# Fitting a minibinder to a histone-like DNA-binding protein

How does a small helical protein cover a surface where oily side chains lie among charged ones? It must shield the nonpolar groups from water without stranding a charge. Here that surface belongs to a histone-like DNA-binding protein, and the binder is an 88-residue minibinder. All structures and binding effects that follow are computed, and none is measured at the bench.

Target sequence: MDYVTTKDMTVTKATIAEDINREIGLSKEDSAAIIDDILDEIKASLVKDGIVKISSFGTFLVKKKKERPGNVPNTPKKVVVQARNSVSFRPSKVIKKLINE

Starting binder: DDTEEDRKEFLKLLRKLYKKVRKYTKNPDDILKIFKYGLKLFIKAVAENFMKDDDSEDAKFFKKNIDKISEFTIITEPDMLEVIKEEQ

Modelled complex:
Amino acid sequence: MDYVTTKDMTVTKATIAEDINREIGLSKEDSAAIIDDILDEIKASLVKDGIVKISSFGTFLVKKKKERPGNVPNTPKKVVVQARNSVSFRPSKVIKKLINE
Amino acid sequence: DDTEEDRKEFLKLLRKLYKKVRKYTKNPDDILKIFKYGLKLFIKAVAENFMKDDDSEDAKFFKKNIDKISEFTIITEPDMLEVIKEEQ
Repeated sequence: MDYVTTKDMTVTKATIAEDINREIGLSKEDSAAIIDDILDEIKASLVKDGIVKISSFGTFLVKKKKERPGNVPNTPKKVVVQARNSVSFRPSKVIKKLINE
Repeated sequence: DDTEEDRKEFLKLLRKLYKKVRKYTKNPDDILKIFKYGLKLFIKAVAENFMKDDDSEDAKFFKKNIDKISEFTIITEPDMLEVIKEEQ
């Protein structure tokens, strides 16, 4: 079943770039570029260290996934290797307290 | 646990982010907003792209509470402001 209703709260690179353009006044091109720069830096930290800690908030950890059955026939295996990793989140005690009780 | 080392690692990341953001703006209020937008997007992207099939307790907690977790990024605001003030 297709999306019948548009989600107004969907967060994507495009929606965030649009918010930056509207709220801050940077060009659409710069708004997209700055978001890419931020995500690339955080991703680089995850790849390099396997971990990103956000103080008082939580920890993002790179996890090794089980291999998928079968290979993609027309795609180099090097491209598929990155799709096997996942990231998990371990919330801080502060975040757990704020959300639970 | 939150240790002083954990806080220092987060500030280190924020300094790297600041250097990239300052190429586009020097307004501290704008930089703070951009930090918050970037963190919010990162949290959502992890939930949607990397935790879809994860049934662990931490993943369930994250997915169930993603909207609240995204709003609590404000808890990191003091560290963001410290980096912005330091780098002025």

Each design makes substitutions in the running best, initially the starting binder. They carry forward only if the design ranks better.

## 1. L17I and F61N

What happens with L17I in helix 1 and F61N in helix 3?

Prediction: Computed binding holds about level. Isoleucine keeps the target's I38 and E41 and adds I42. Asparagine gives up target P91 and K96 but hydrogen-bonds to N100, so gains and losses may cancel.

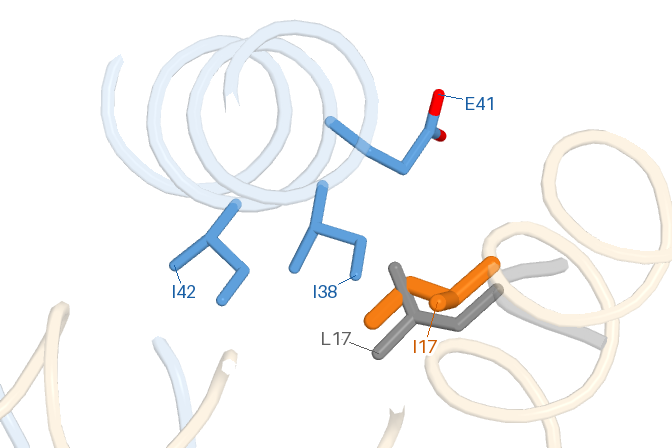
L17I beside target I38, E41 and I42, with the old side chain gray, the new one orange and target residues blue. These views use one predicted model apiece and draw its polar contacts as dashes; some don't hold up in repeat predictions, and the text doesn't count them.

## 2. D6Q and K20R

How do D6Q and K20R in helix 1 fare?

Prediction: The design ranks about the same. Glutamine loses the salt bridge to target K53, while arginine forms bridges to target D37 and E41, perhaps in compensation.

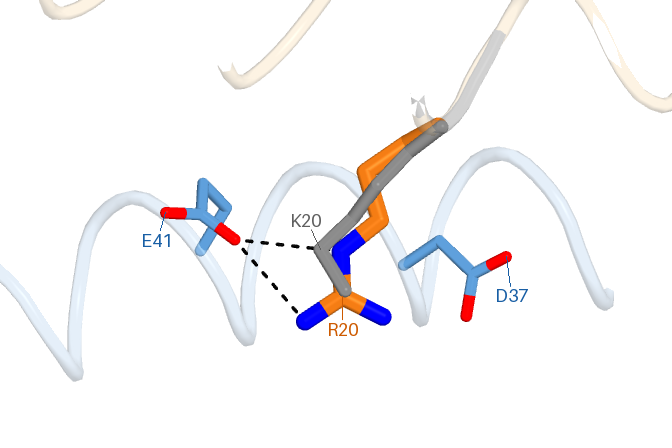
K20R with target D37 and E41.

## 3. Y37F

Does removing a hydroxyl from helix 2 with Y37F matter?

Prediction: Computed binding is essentially unchanged. Either ring lies against target I16, D19 and I20, suggesting that the hydroxyl adds little.

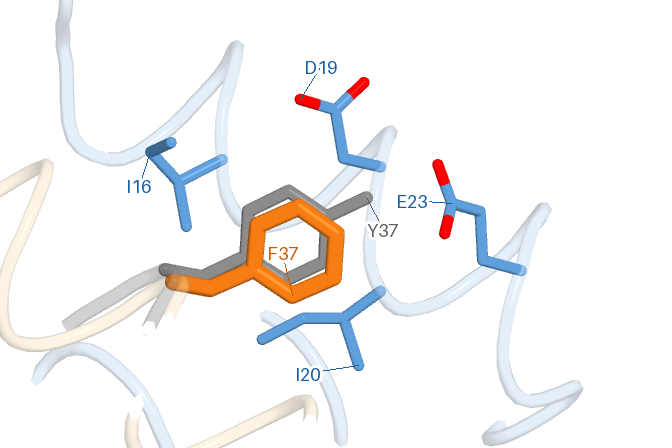
Y37F with target I16, D19, I20 and E23.

## 4. F50V and F72W

What if F50V shrinks one side chain while F72W enlarges another?

Prediction: The result is comparable by the score. Valine keeps target V87 and adds S86, while tryptophan retains target I95 and L98 but misses I99.

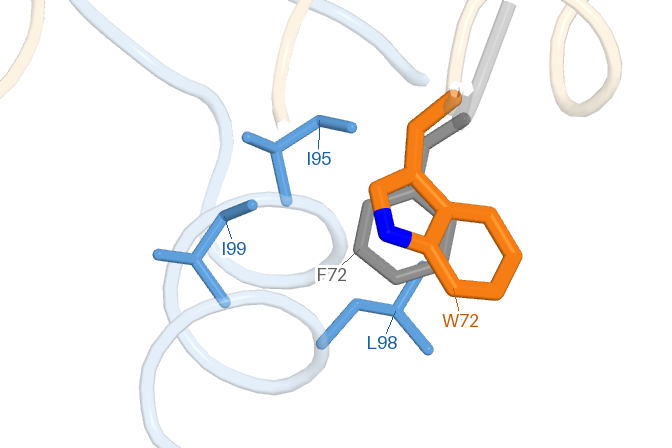
F72W with target I95, L98 and I99.

## 5. F50L

And F50L alone, at the end of helix 2?

Prediction: The rank barely moves. Leucine still meets target V87, and a hydrogen bond between their backbones brings no evident benefit. The start remains the running best.

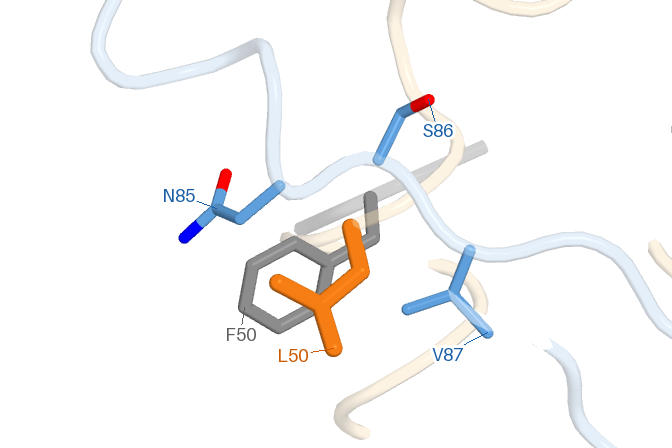
F50L with target N85, S86 and V87.

## 6. I69L

What does shifting a methyl branch with I69L do in helix 3?

Prediction: Computed binding goes up, and I69L carries forward. Leucine keeps target F57 and I99 and also reaches F89. Branching farther from the backbone probably suits this aromatic patch, although binder M51 loses its own contact with target F89.

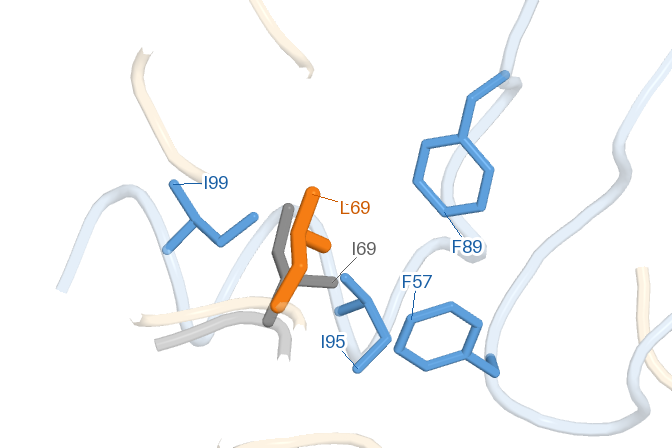
I69L with target F57, F89, I95 and I99.

## 7. F72M and T73L

One turn along, what comes of F72M with T73L?

Prediction: The pair is superior by the score and joins the running best. Methionine covers target I95, L98 and I99, as phenylalanine does. Leucine replaces polar threonine against target F57, plausibly a better match for that ring, but neither substitution is tested alone.

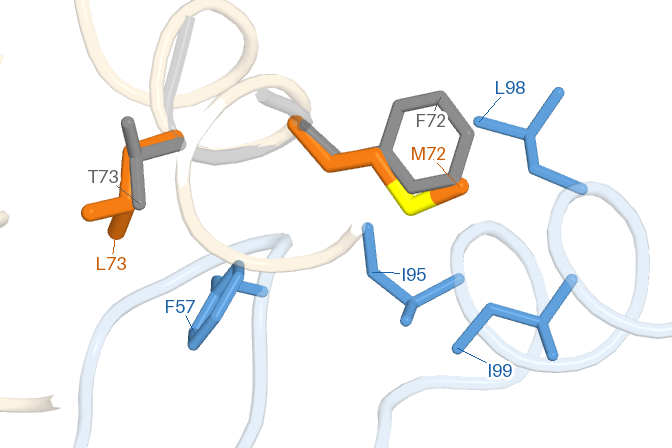
F72M and T73L with target F57, I95, L98 and I99.

## 8. D2Q and R7G

Near the binder's N-terminus, what follows from D2Q and R7G?

Prediction: Computed binding goes down. Aspartate hydrogen-bonds to target S55 and S56, whereas glutamine finds no lasting partner. Position 7 only grazes target S55 either way, but glycine may loosen helix 1, so both could contribute.

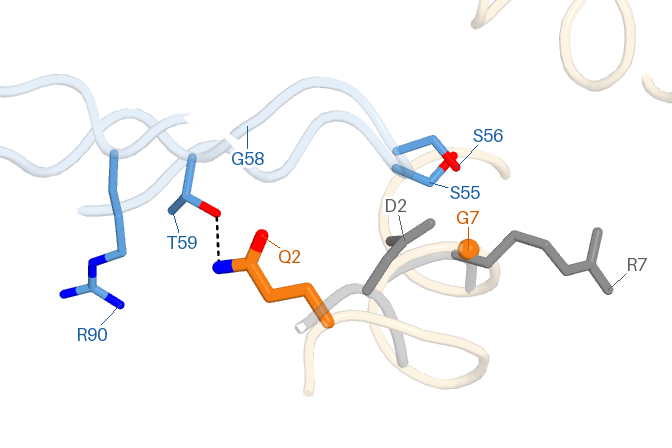
D2Q and R7G with target S55, S56, G58, T59 and R90.

## 9. F42L and K44F

Suppose helix 2 takes F42L and K44F: which way does the rank move?

Prediction: It stays about level. Leucine holds target I42 and F60 but loses L46 and I54. Phenylalanine rests on target V11 without lysine's hydrogen bond to that residue's backbone. The contacts do not explain why these losses cost so little.

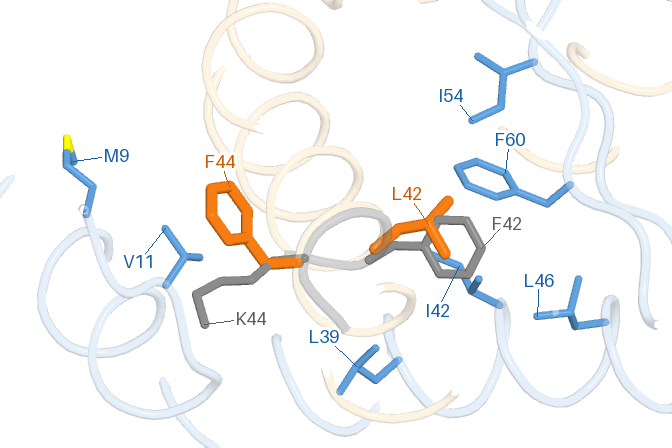
F42L and K44F with target M9, V11, L39, I42, L46, I54 and F60.

## 10. K33M

What about removing a charge from helix 2 with K33M?

Prediction: Computed binding hardly changes. Methionine keeps target I24 and adds E23, while binder Y37 loses its hydrogen bond to that glutamate, possibly an even trade.

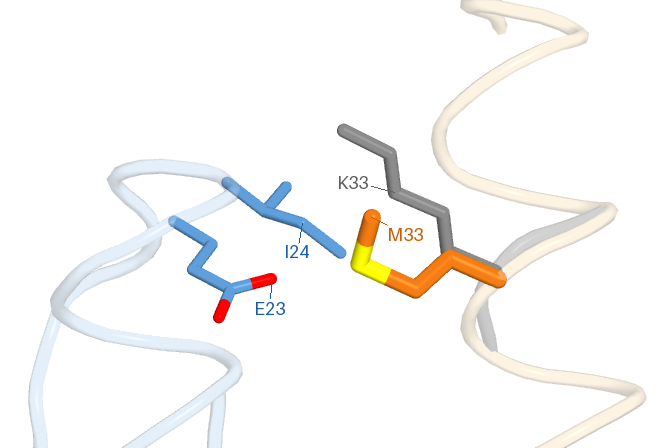
K33M with target E23 and I24.

## 11. F42V and L73D

How does the interface respond to F42V with L73D?

Prediction: The design ranks far worse. Valine retains target I42 but loses L46, I54 and F60, and aspartate has no stable hold on target F57. Lost nonpolar packing and a charge near an oily patch probably both hurt, in unknown proportions.

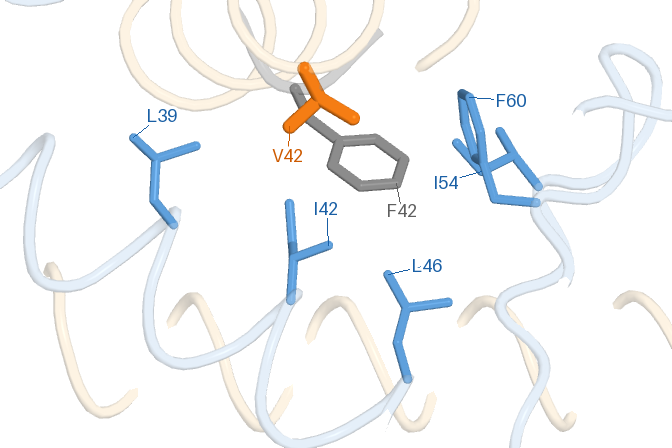
F42V with target L39, I42, L46, I54 and F60.

## 12. M72L

Does M72L, adding a branch in helix 3, make a difference?

Prediction: The designs are roughly equal by the score. Both side chains cover target I95, L98 and I99, a patch that seems to accept several nonpolar shapes.

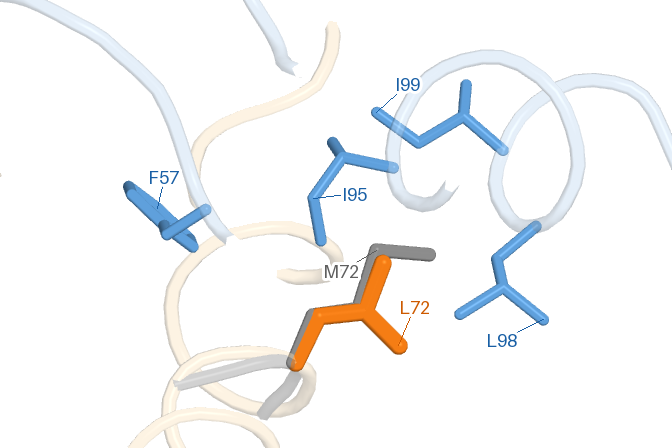
M72L with target F57, I95, L98 and I99.

## 13. F10L

What does F10L do in helix 1?

Prediction: The design is inferior by the score. Leucine keeps target I54 and S55 but falls short of K53, and binder L13 loses target I42. The larger ring seems to support packing along this helix.

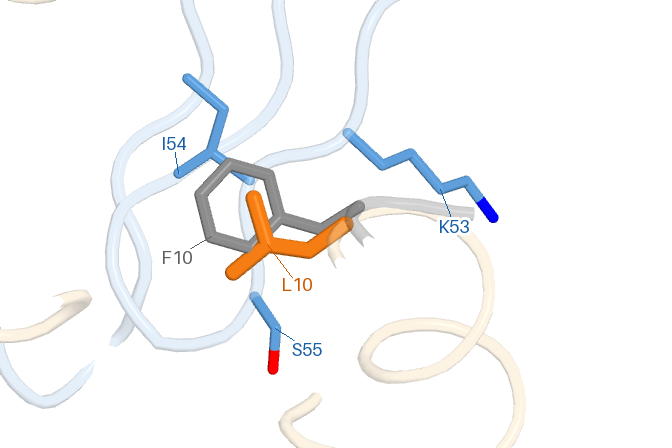
F10L with target K53, I54 and S55.

## 14. D1H

What is the effect of D1H at the binder's tip?

Prediction: Computed binding remains about the same. The salt bridge to target K93 disappears, and histidine merely brushes target V94. An ion pair at a mobile chain end may be worth little.

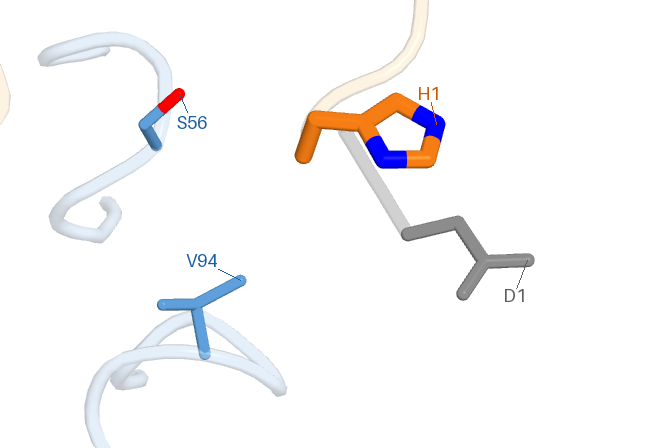
D1H with target S56 and V94, the old binder laid onto the new pose.

## 15. A45E

What happens when A45E adds a charge to helix 2?

Prediction: The design ranks better and becomes the running best. Alanine scarcely reaches target K43, whereas glutamate lies along it and forms a salt bridge. Added length and complementary charge likely explain the gain.

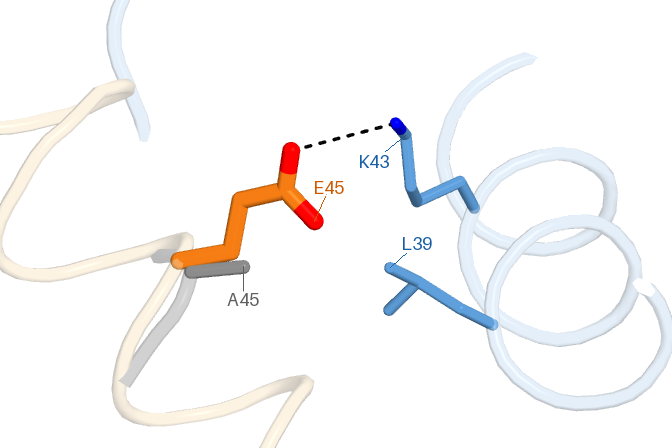
A45E with target L39 and K43.

## 16. D30W and G38L

How does helix 2 fare with the bulkier D30W and G38L?

Prediction: Computed binding goes down sharply. Tryptophan keeps target I24 and adds E23. Glycine sits lightly against target I35, I38 and I42, while leucine presses on I38, and binder V21 loses target I34 and I38. Leucine may wedge the surfaces apart, though tryptophan could share the blame.

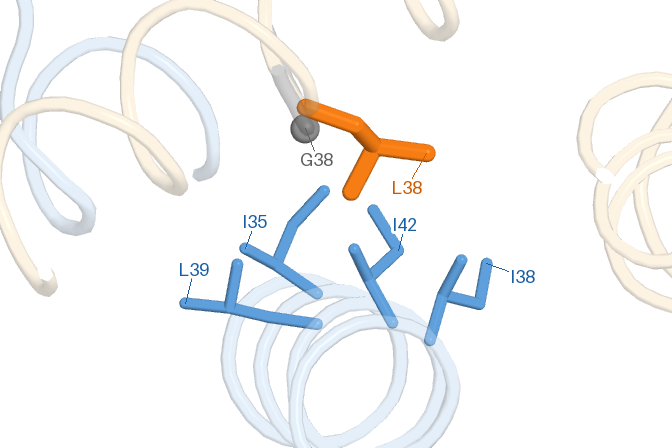
G38L with target I35, I38, L39 and I42.

## 17. L73H

What if L73H offers target F57 a ring?

Prediction: This design ranks worse. Unlike leucine, the more polar histidine makes no sustained contact with that phenylalanine. Together with the threonine and aspartate variants, this suggests a preference for nonpolar bulk here.

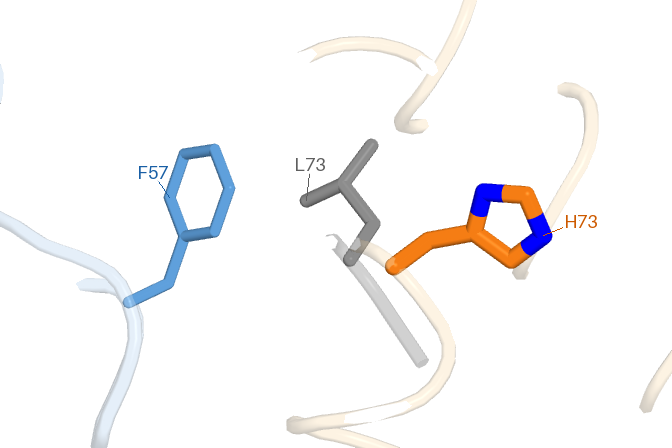
L73H with target F57.

## 18. L41S and K44F

Where does L41S with K44F in helix 2 rank?

Prediction: It ranks better, and both substitutions carry forward. Serine keeps target I35 and L39 and exchanges T12 and K13 for I16. Phenylalanine replaces lysine against target V11, and binder K40 gains target V11 and I16. The smaller serine may let its neighbors settle, but neither substitution is isolated here or in design 9.

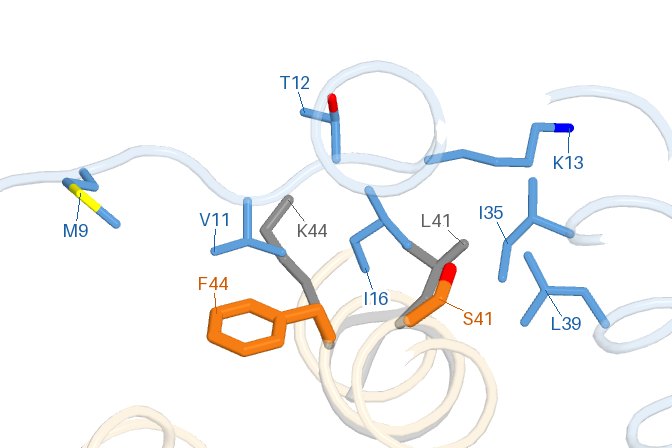
L41S and K44F with target M9, V11, T12, K13, I16, I35 and L39.

## 19. F44Y and M72L

What do F44Y and M72L do together?

Prediction: Computed binding is about level, so neither is kept. Tyrosine preserves the contact with target V11, and leucine those with target I95, L98 and I99, much like the residues they replace.

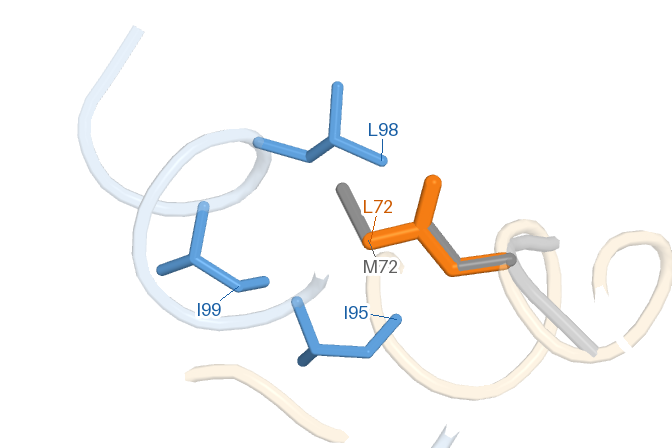
M72L with target I95, L98 and I99.

## What this target wants

Design 18 is the overall best, carrying L41S, K44F, A45E, I69L, F72M and T73L. It ranks far better than the start, and its interface is predicted with confidence.

Final binder: DDTEEDRKEFLKLLRKLYKKVRKYTKNPDDILKIFKYGLKSFIFEVAENFMKDDDSEDAKFFKKNIDKLSEMLIITEPDMLEVIKEEQ

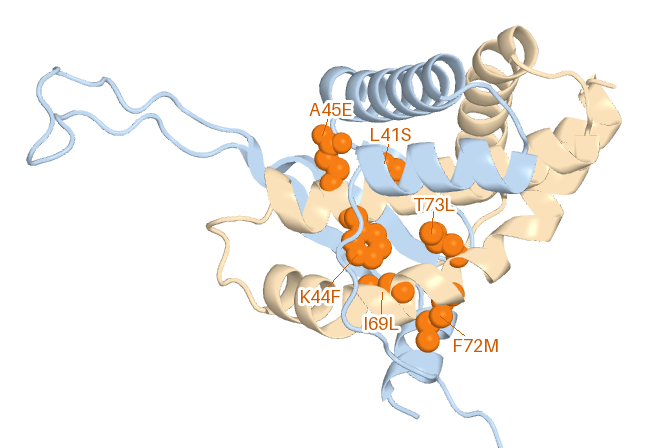
The final complex, with the target pale blue, the binder pale orange and side chains that differ from the start as orange spheres.

The predictions favor a broad nonpolar interface. Binder L69 and L73 meet target F57, binder F10 covers target I54, and a large hydrophobic residue at binder position 42 spans target I42 and F60. Binder positions 50 and 72 appear to tolerate several hydrophobic shapes, and small S41 with aromatic F44 is favored as a pair.

Around that core, the predictions favor specific polar partners: binder E45 for target K43, and probably binder D2 for target S55 and S56. They argue against polar or charged residues at binder position 73 and against shrinking F10 to leucine. On the less certain evidence of paired substitutions, they also disfavor valine at binder position 42, glycine at 7, and added bulk at 30 and 38.